Nanobody design against a PilZ domain-containing protein

The target was a PilZ domain-containing protein from Nitrobacteraceae, possibly a single domain of it.

Target sequence: MAERRQEGRKKVFKAGTISFRGAAIDCVVRNLSSSGALLNVESPLGIPTHFLLLIPAESFKRECHITWIKDKQIGVRFNRSTS

Starting nanobody sequence (both chains are numbered sequentially): QVQLQESGGGLVQAGGSLRLSCAASGNVSSIDAMGWYRQAPGKEREFVAGIEDSDTFYADSVKGRFTISRDNAKNTVYLQMNSLKPEDTAVYYCAAIVLARPRIYWGQGTQVTVSS

The two are predicted to dock like this:
Amino acid sequence: MAERRQEGRKKVFKAGTISFRGAAIDCVVRNLSSSGALLNVESPLGIPTHFLLLIPAESFKRECHITWIKDKQIGVRFNRSTS
Amino acid sequence: QVQLQESGGGLVQAGGSLRLSCAASGNVSSIDAMGWYRQAPGKEREFVAGIEDSDTFYADSVKGRFTISRDNAKNTVYLQMNSLKPEDTAVYYCAAIVLARPRIYWGQGTQVTVSS
Repeated sequence: MAERRQEGRKKVFKAGTISFRGAAIDCVVRNLSSSGALLNVESPLGIPTHFLLLIPAESFKRECHITWIKDKQIGVRFNRSTS
Repeated sequence: QVQLQESGGGLVQAGGSLRLSCAASGNVSSIDAMGWYRQAPGKEREFVAGIEDSDTFYADSVKGRFTISRDNAKNTVYLQMNSLKPEDTAVYYCAAIVLARPRIYWGQGTQVTVSS
């Protein structure tokens, strides 16, 4: 297969939105891969374990869940397309 | 607030080189990273290159041809573009990333046109 760019994690800086029922919270997507991302937020308080990550400039929209939180950083993995 | 001013765009023949500059002003101590994006006619804005501290990172389409660097003041970044191709034609935007907000600040853009 192709030596695809960034089959693993790639460091990026993209404006993103954490979306869940009744809320939208700004974030910066710092690392992005096919399986997950590293997000920066102003505060992780009140963010549910499962949410929708949006990157509007790229029409990116993926369901994900939190795997870890440290200070203002949130590690997430993208959910499978079926539940 | 952060303000960004780009310069160095222009017309260049394929195979040529250009160097873009971006100077940041305002609350520059809050900036965690800087980078370059581009938007070609009819396409979405895409990441080109970024620098955070000593780390540099690039889109695959420019790796090996473009080099991002920062001067001693770290408030100015450069994009050295070598071996330019017509597909590199785009408006190039400087970006400054403030993670504490978080927020990304954008410049006005500078046109780069690569002719064959």

All structures and outcomes here were predicted by computation, and none was measured in an experiment.

Round 1 tried F57Y in the binder's CDR2, where the phenylalanine rested against target K11 and F13. The predicted verdict was greatly reduced binding, and the starting design remained the current lead. The variant could not be placed reliably on the target. Tyrosine adds only a hydroxyl, so this spot may have lacked the room or a hydrogen-bond partner for it.

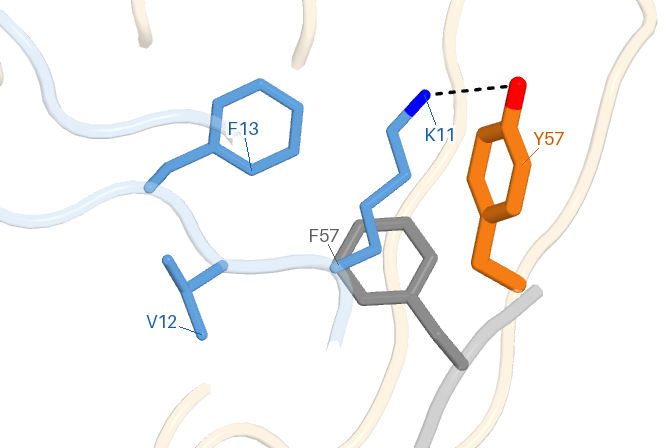
F57Y beside target K11, V12 and F13, with the old side chain gray, the new one orange and target residues blue. In every panel, a dashed line is a polar contact in that particular model; the discussion ignores those that don't recur across predictions.

Round 2 made L99F in CDR3, replacing a leucine that touched target V28, R30 and N40. With this change introduced, the prediction was impaired binding, and it was not kept. No dependable binding arrangement emerged. The larger, stiffer ring may have been hard to accommodate among the surrounding side chains.

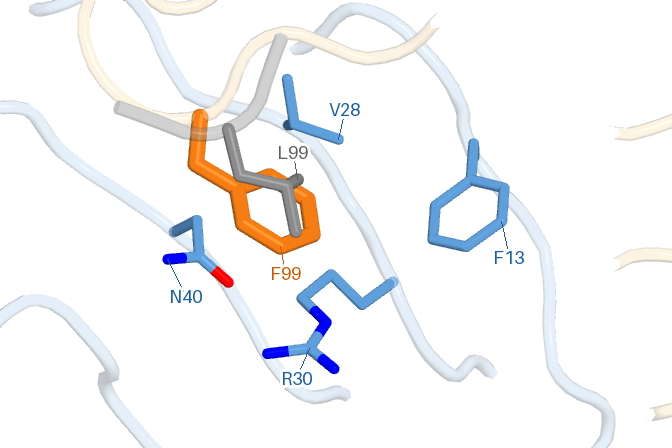
L99F with target F13, V28, R30 and N40.

Round 3 tested I97M, at a CDR3 isoleucine in contact with target F13. The modelled association was about on par with the current lead, which stayed in place. Methionine still met F13 and also reached target V28 and R30. Binder F57 picked up target V12 and binder A95 picked up F13, while binder E52 lost F13 and binder L99 lost V28. The flexible side chain seemed to redistribute the packing without a net benefit.

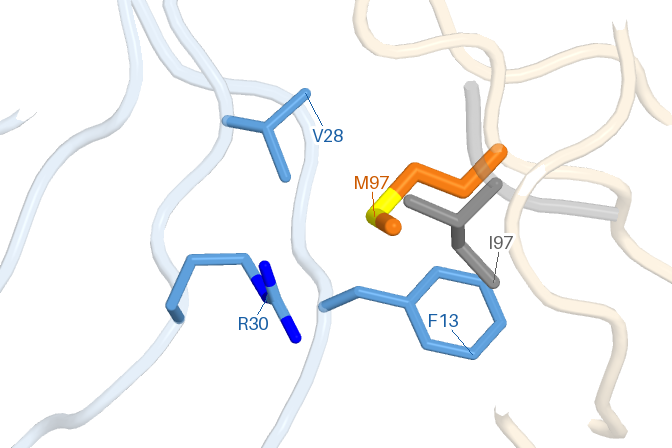
I97M with target F13, V28 and R30.

Round 4 introduced I104Y in CDR3, where isoleucine lay along target F13, K14 and A15. The computed result was a large loss of binding, so isoleucine stayed. The variant's position on the target was uncertain. A long aromatic side chain with a polar tip probably fitted this stretch less well than a compact aliphatic one.

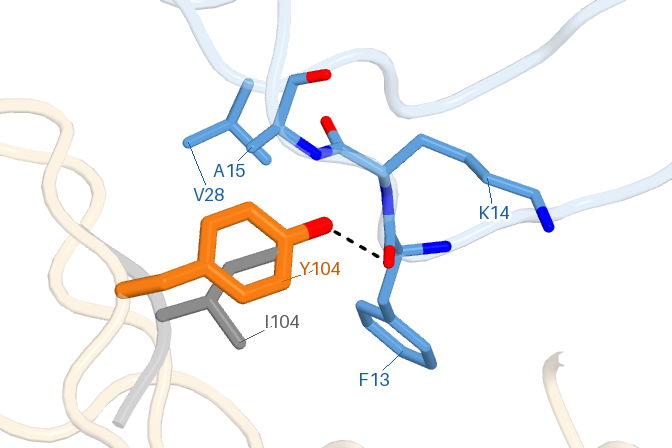
I104Y near target F13, K14, A15 and V28.

Round 5 tried D55Y in CDR2, at an aspartate that formed a salt bridge with target K11. After the change, the binder showed a steep drop in predicted affinity, and the variant was set aside. It gave no trustworthy complex. Losing the negative charge opposite the lysine was a likely cause, though the added bulk could also have contributed.

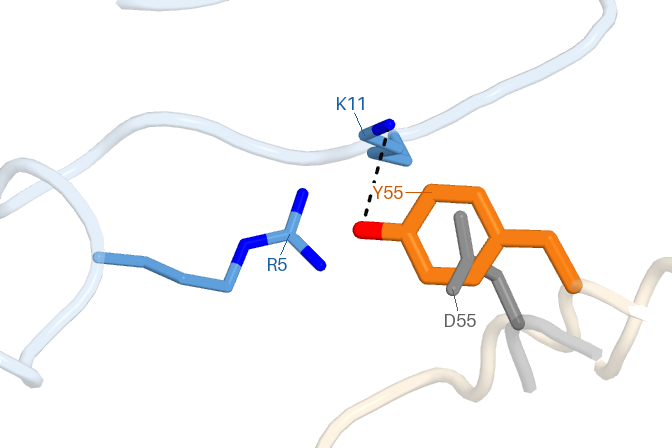
D55Y with target R5 and K11.

Round 6 made Y58L, at a CDR2 tyrosine with no consistent contact with the target. With leucine, the binder was predicted to hold the target less firmly, and the current lead was unchanged. No clear binding mode was found, and direct contacts did not explain the loss. The tyrosine may have helped support the neighbouring binder residue F57.

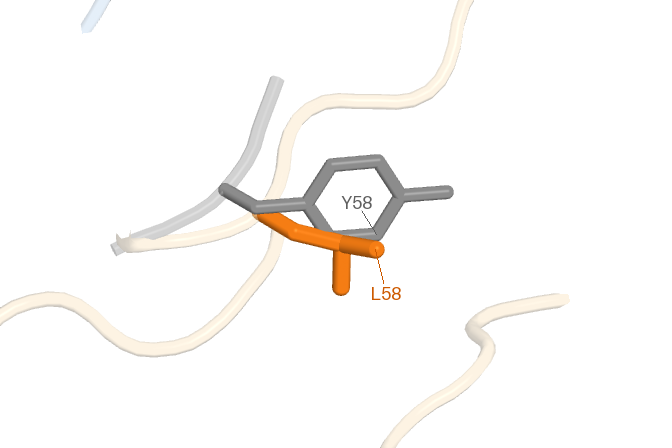
Y58L, with no target residue close enough to be drawn.

Round 7 tested P102N in CDR3, where proline nestled against target C27, V28, V41 and E42. The computed verdict was much weaker binding, and proline was retained. The variant had no well-defined placement. Proline offers a nonpolar ring and restricts the backbone, and asparagine plausibly gave up both advantages.

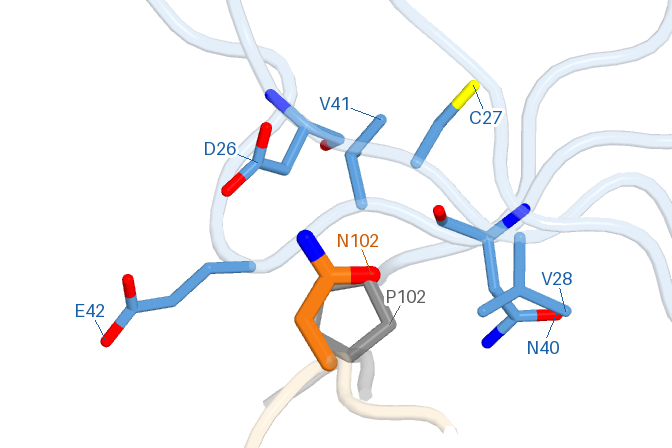
P102N laid onto the earlier design's pose, with target D26, C27, V28, N40, V41 and E42.

Round 8 returned to the aspartate paired with target K11, this time with D55N. Once asparagine was introduced, modelled binding was impaired, and the change was dropped. The complex could not be predicted with confidence. Asparagine is close to aspartate in size but neutral, which suggested that the charge itself mattered. The heavier loss with tyrosine fitted an extra penalty for bulk.

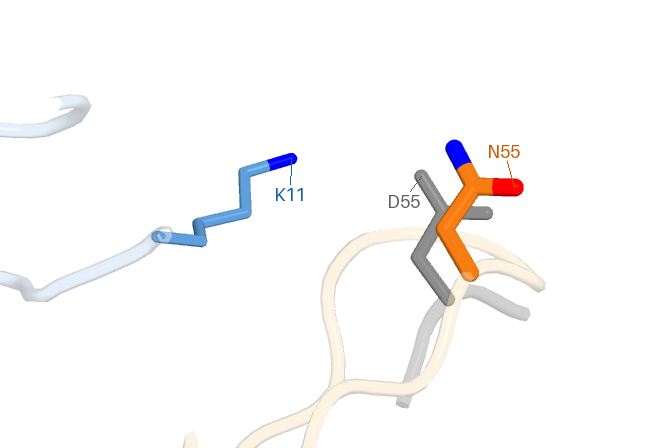
D55N beside target K11.

Round 9 tried I97A, shortening the CDR3 isoleucine that touched target F13. The predicted association was strongly favored over the starting design, and this variant became the current lead. Alanine still contacted F13. Binder F47 and A95 now met that ring as well, and binder F57 gained target V12, although binder E52 lost its contact with F13. Trimming the side chain probably let F13 settle better against the nanobody. Methionine had produced several of the same shifts without a gain, so the freed space seemed to be the important difference.

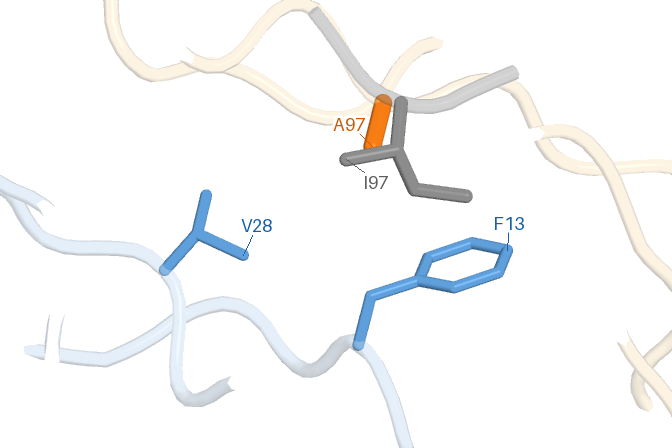
I97A with target F13 and V28.

Round 10 made A97W, replacing the new alanine beside target F13 with the largest side chain. The expected result was a severe loss of binding, and alanine was carried forward. No reliable complex was obtained. Tryptophan likely took up space that F13 needed, consistent with a size trend in which alanine did best and isoleucine and methionine fell in between.

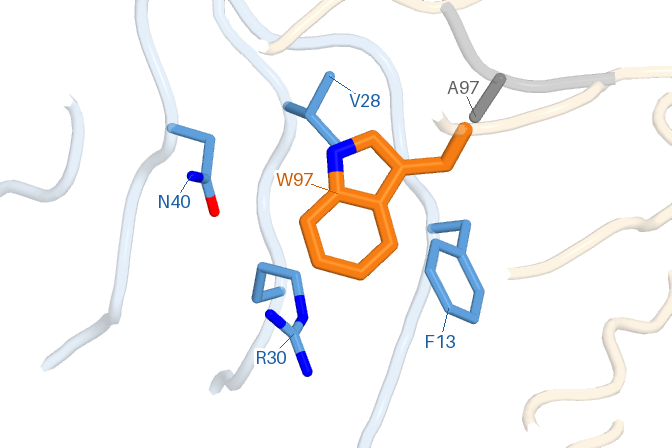
A97W with target F13, V28, R30 and N40.

Round 11 applied L99F to the design carrying A97, in which the leucine still touched target V28, R30 and N40. After this change, the binder showed a gain in predicted affinity, and the current lead now carried both I97A and L99F. Phenylalanine kept the same target partners, and binder D55 added packing against target K11. The ring may have offered a broader surface to the valine and arginine. The same change had been unfavorable in round 2, and the backgrounds differed only at binder position 97, so alanine probably made room for the ring or for a seating of the target that suited it.

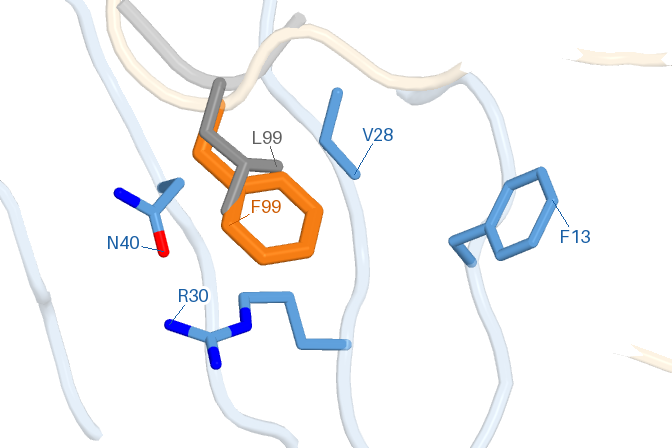
L99F shown against target F13, V28, R30 and N40.

Round 12 tested G50L in CDR2, at a glycine that only grazed target F13. With leucine, the modelled binder held the target far less firmly, and glycine stayed. The variant found no convincing position on the target. The glycine's value probably lay in the space it left open, which a leucine would have crowded.

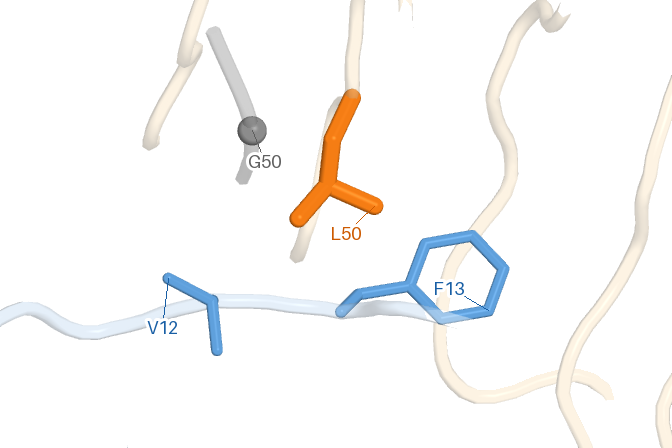
G50L near target V12 and F13.

Round 13 introduced A95K at the base of CDR3, where alanine touched target F13. The predicted verdict was sharply reduced binding, and the change was discarded. How the variant would sit on the target remained unresolved. A long, charged side chain was likely a poor match for the tight, nonpolar surroundings of the ring, though size and charge were not tested separately.

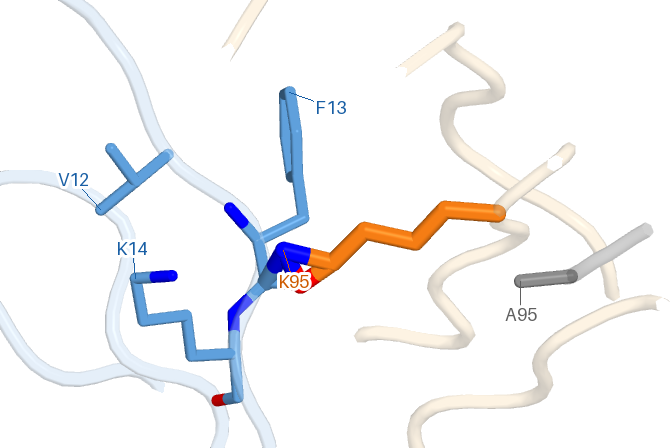
A95K with target V12, F13 and K14.

Round 14 tried G35M in CDR1, at another glycine in marginal contact with target F13. With methionine introduced, computed binding was heavily impaired, and the current lead stood. Methionine did pack against F13, while binder F99 gained F13 and binder I104 gained target V28. However, binder F47 lost target V12 and F13, and the hydrogen bond from binder E44 to target S59 disappeared. The added side chain appeared to push the target away from the framework, at a cost that the new contacts did not repay.

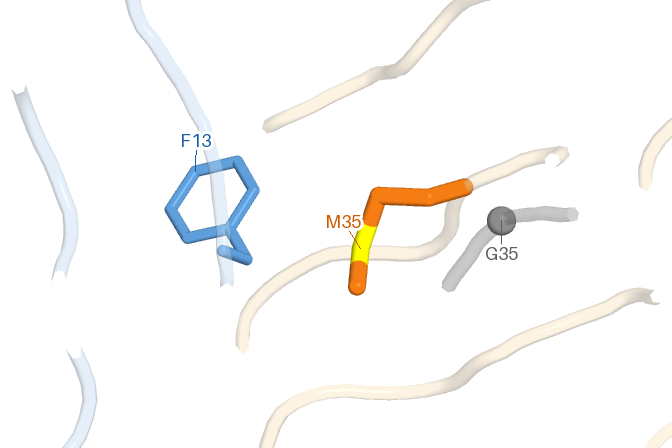
G35M beside target F13.

Round 15 made P102R, at the CDR3 proline that by now touched target D26, C27, V28, N40, V41 and E42. The predicted association was strongly disfavored relative to the current lead, so proline remained. No credible bound arrangement was found. Although the target's acidic D26 and E42 were nearby, any attraction to arginine apparently could not replace the fit and rigidity of proline.

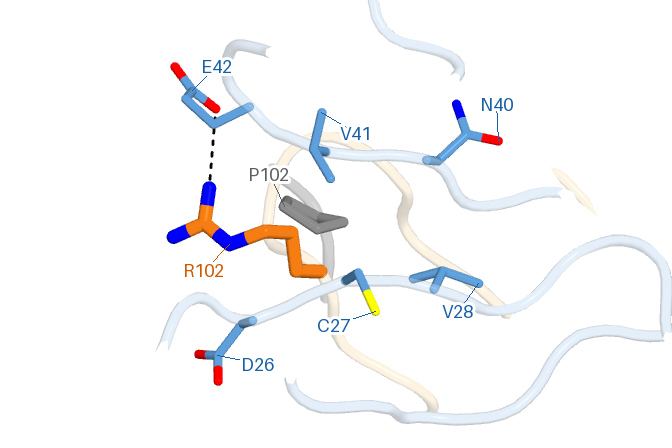
P102R with target D26, C27, V28, N40, V41 and E42.

Round 16 tested P102N on the current lead, replacing the proline that lay against target D26 to V28 and N40 to E42. The modelled result was a large loss of binding, as in round 7, and the change was not kept. Asparagine formed hydrogen bonds to the backbone of target D26 and V28 and still touched C27, V41 and E42, but no longer N40. Binder I104 gained target V28, while binder E44 lost its hydrogen bond to target S59 and binder D55 lost its packing against target K11. The new hydrogen bonds probably did not offset a looser loop and the cost of removing water from a polar group.

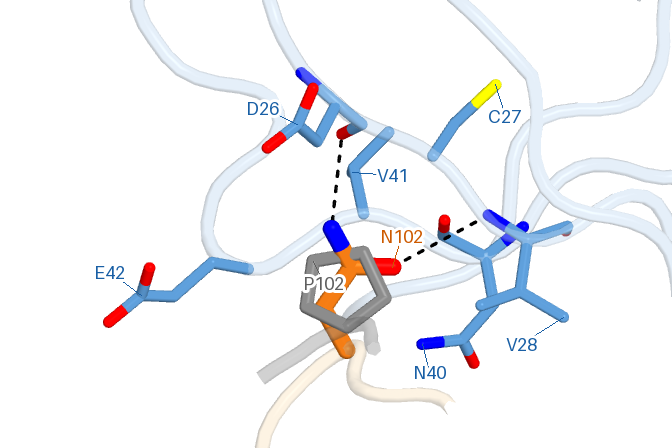
P102N with target D26, C27, V28, N40, V41 and E42.

The best design overall was the one from round 11, carrying I97A and L99F. It was predicted to bind far better than the starting nanobody, with moderate confidence in the modelled interface.

Final sequence: QVQLQESGGGLVQAGGSLRLSCAASGNVSSIDAMGWYRQAPGKEREFVAGIEDSDTFYADSVKGRFTISRDNAKNTVYLQMNSLKPEDTAVYYCAAAVFARPRIYWGQGTQVTVSS

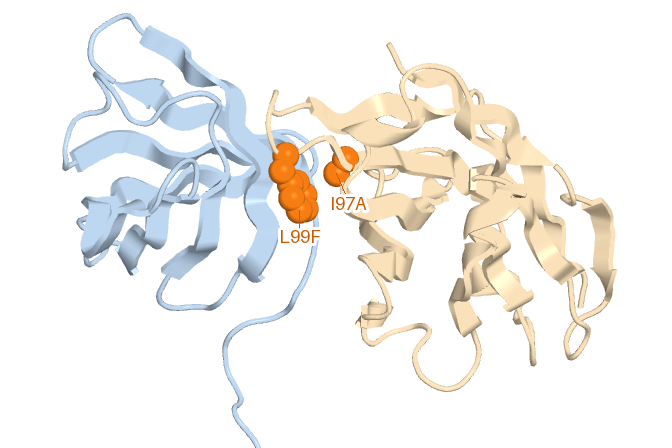
The whole final complex, with the target pale blue, the binder pale orange and the side chains changed by I97A and L99F as orange spheres.

Taken together, the predictions favored a binder that enclosed target F13 without crowding it. Binder A33, F47, F57, A95, A97 and I104 surrounded that residue, and binder Y37 hydrogen-bonded to its backbone. Small residues did best nearby, with glycine at binder positions 35 and 50 and alanine at 95 and 97. On the adjoining target surface around V28 and N40, the preferred binder residues were proline at 102 and phenylalanine at 99, the latter only with alanine at 97.

The predictions also favored acidic side chains opposite the target's basic ones. Binder D55 paired with target K11, binder E52 with target K11 and R30, and binder D60 with target K10, though only D55 was tested. The changes to avoid were those that put bulk or charge into the space around target F13, placed tyrosine at binder position 57 or 104, removed the charge of binder D55, replaced binder P102, or swapped binder Y58 for leucine.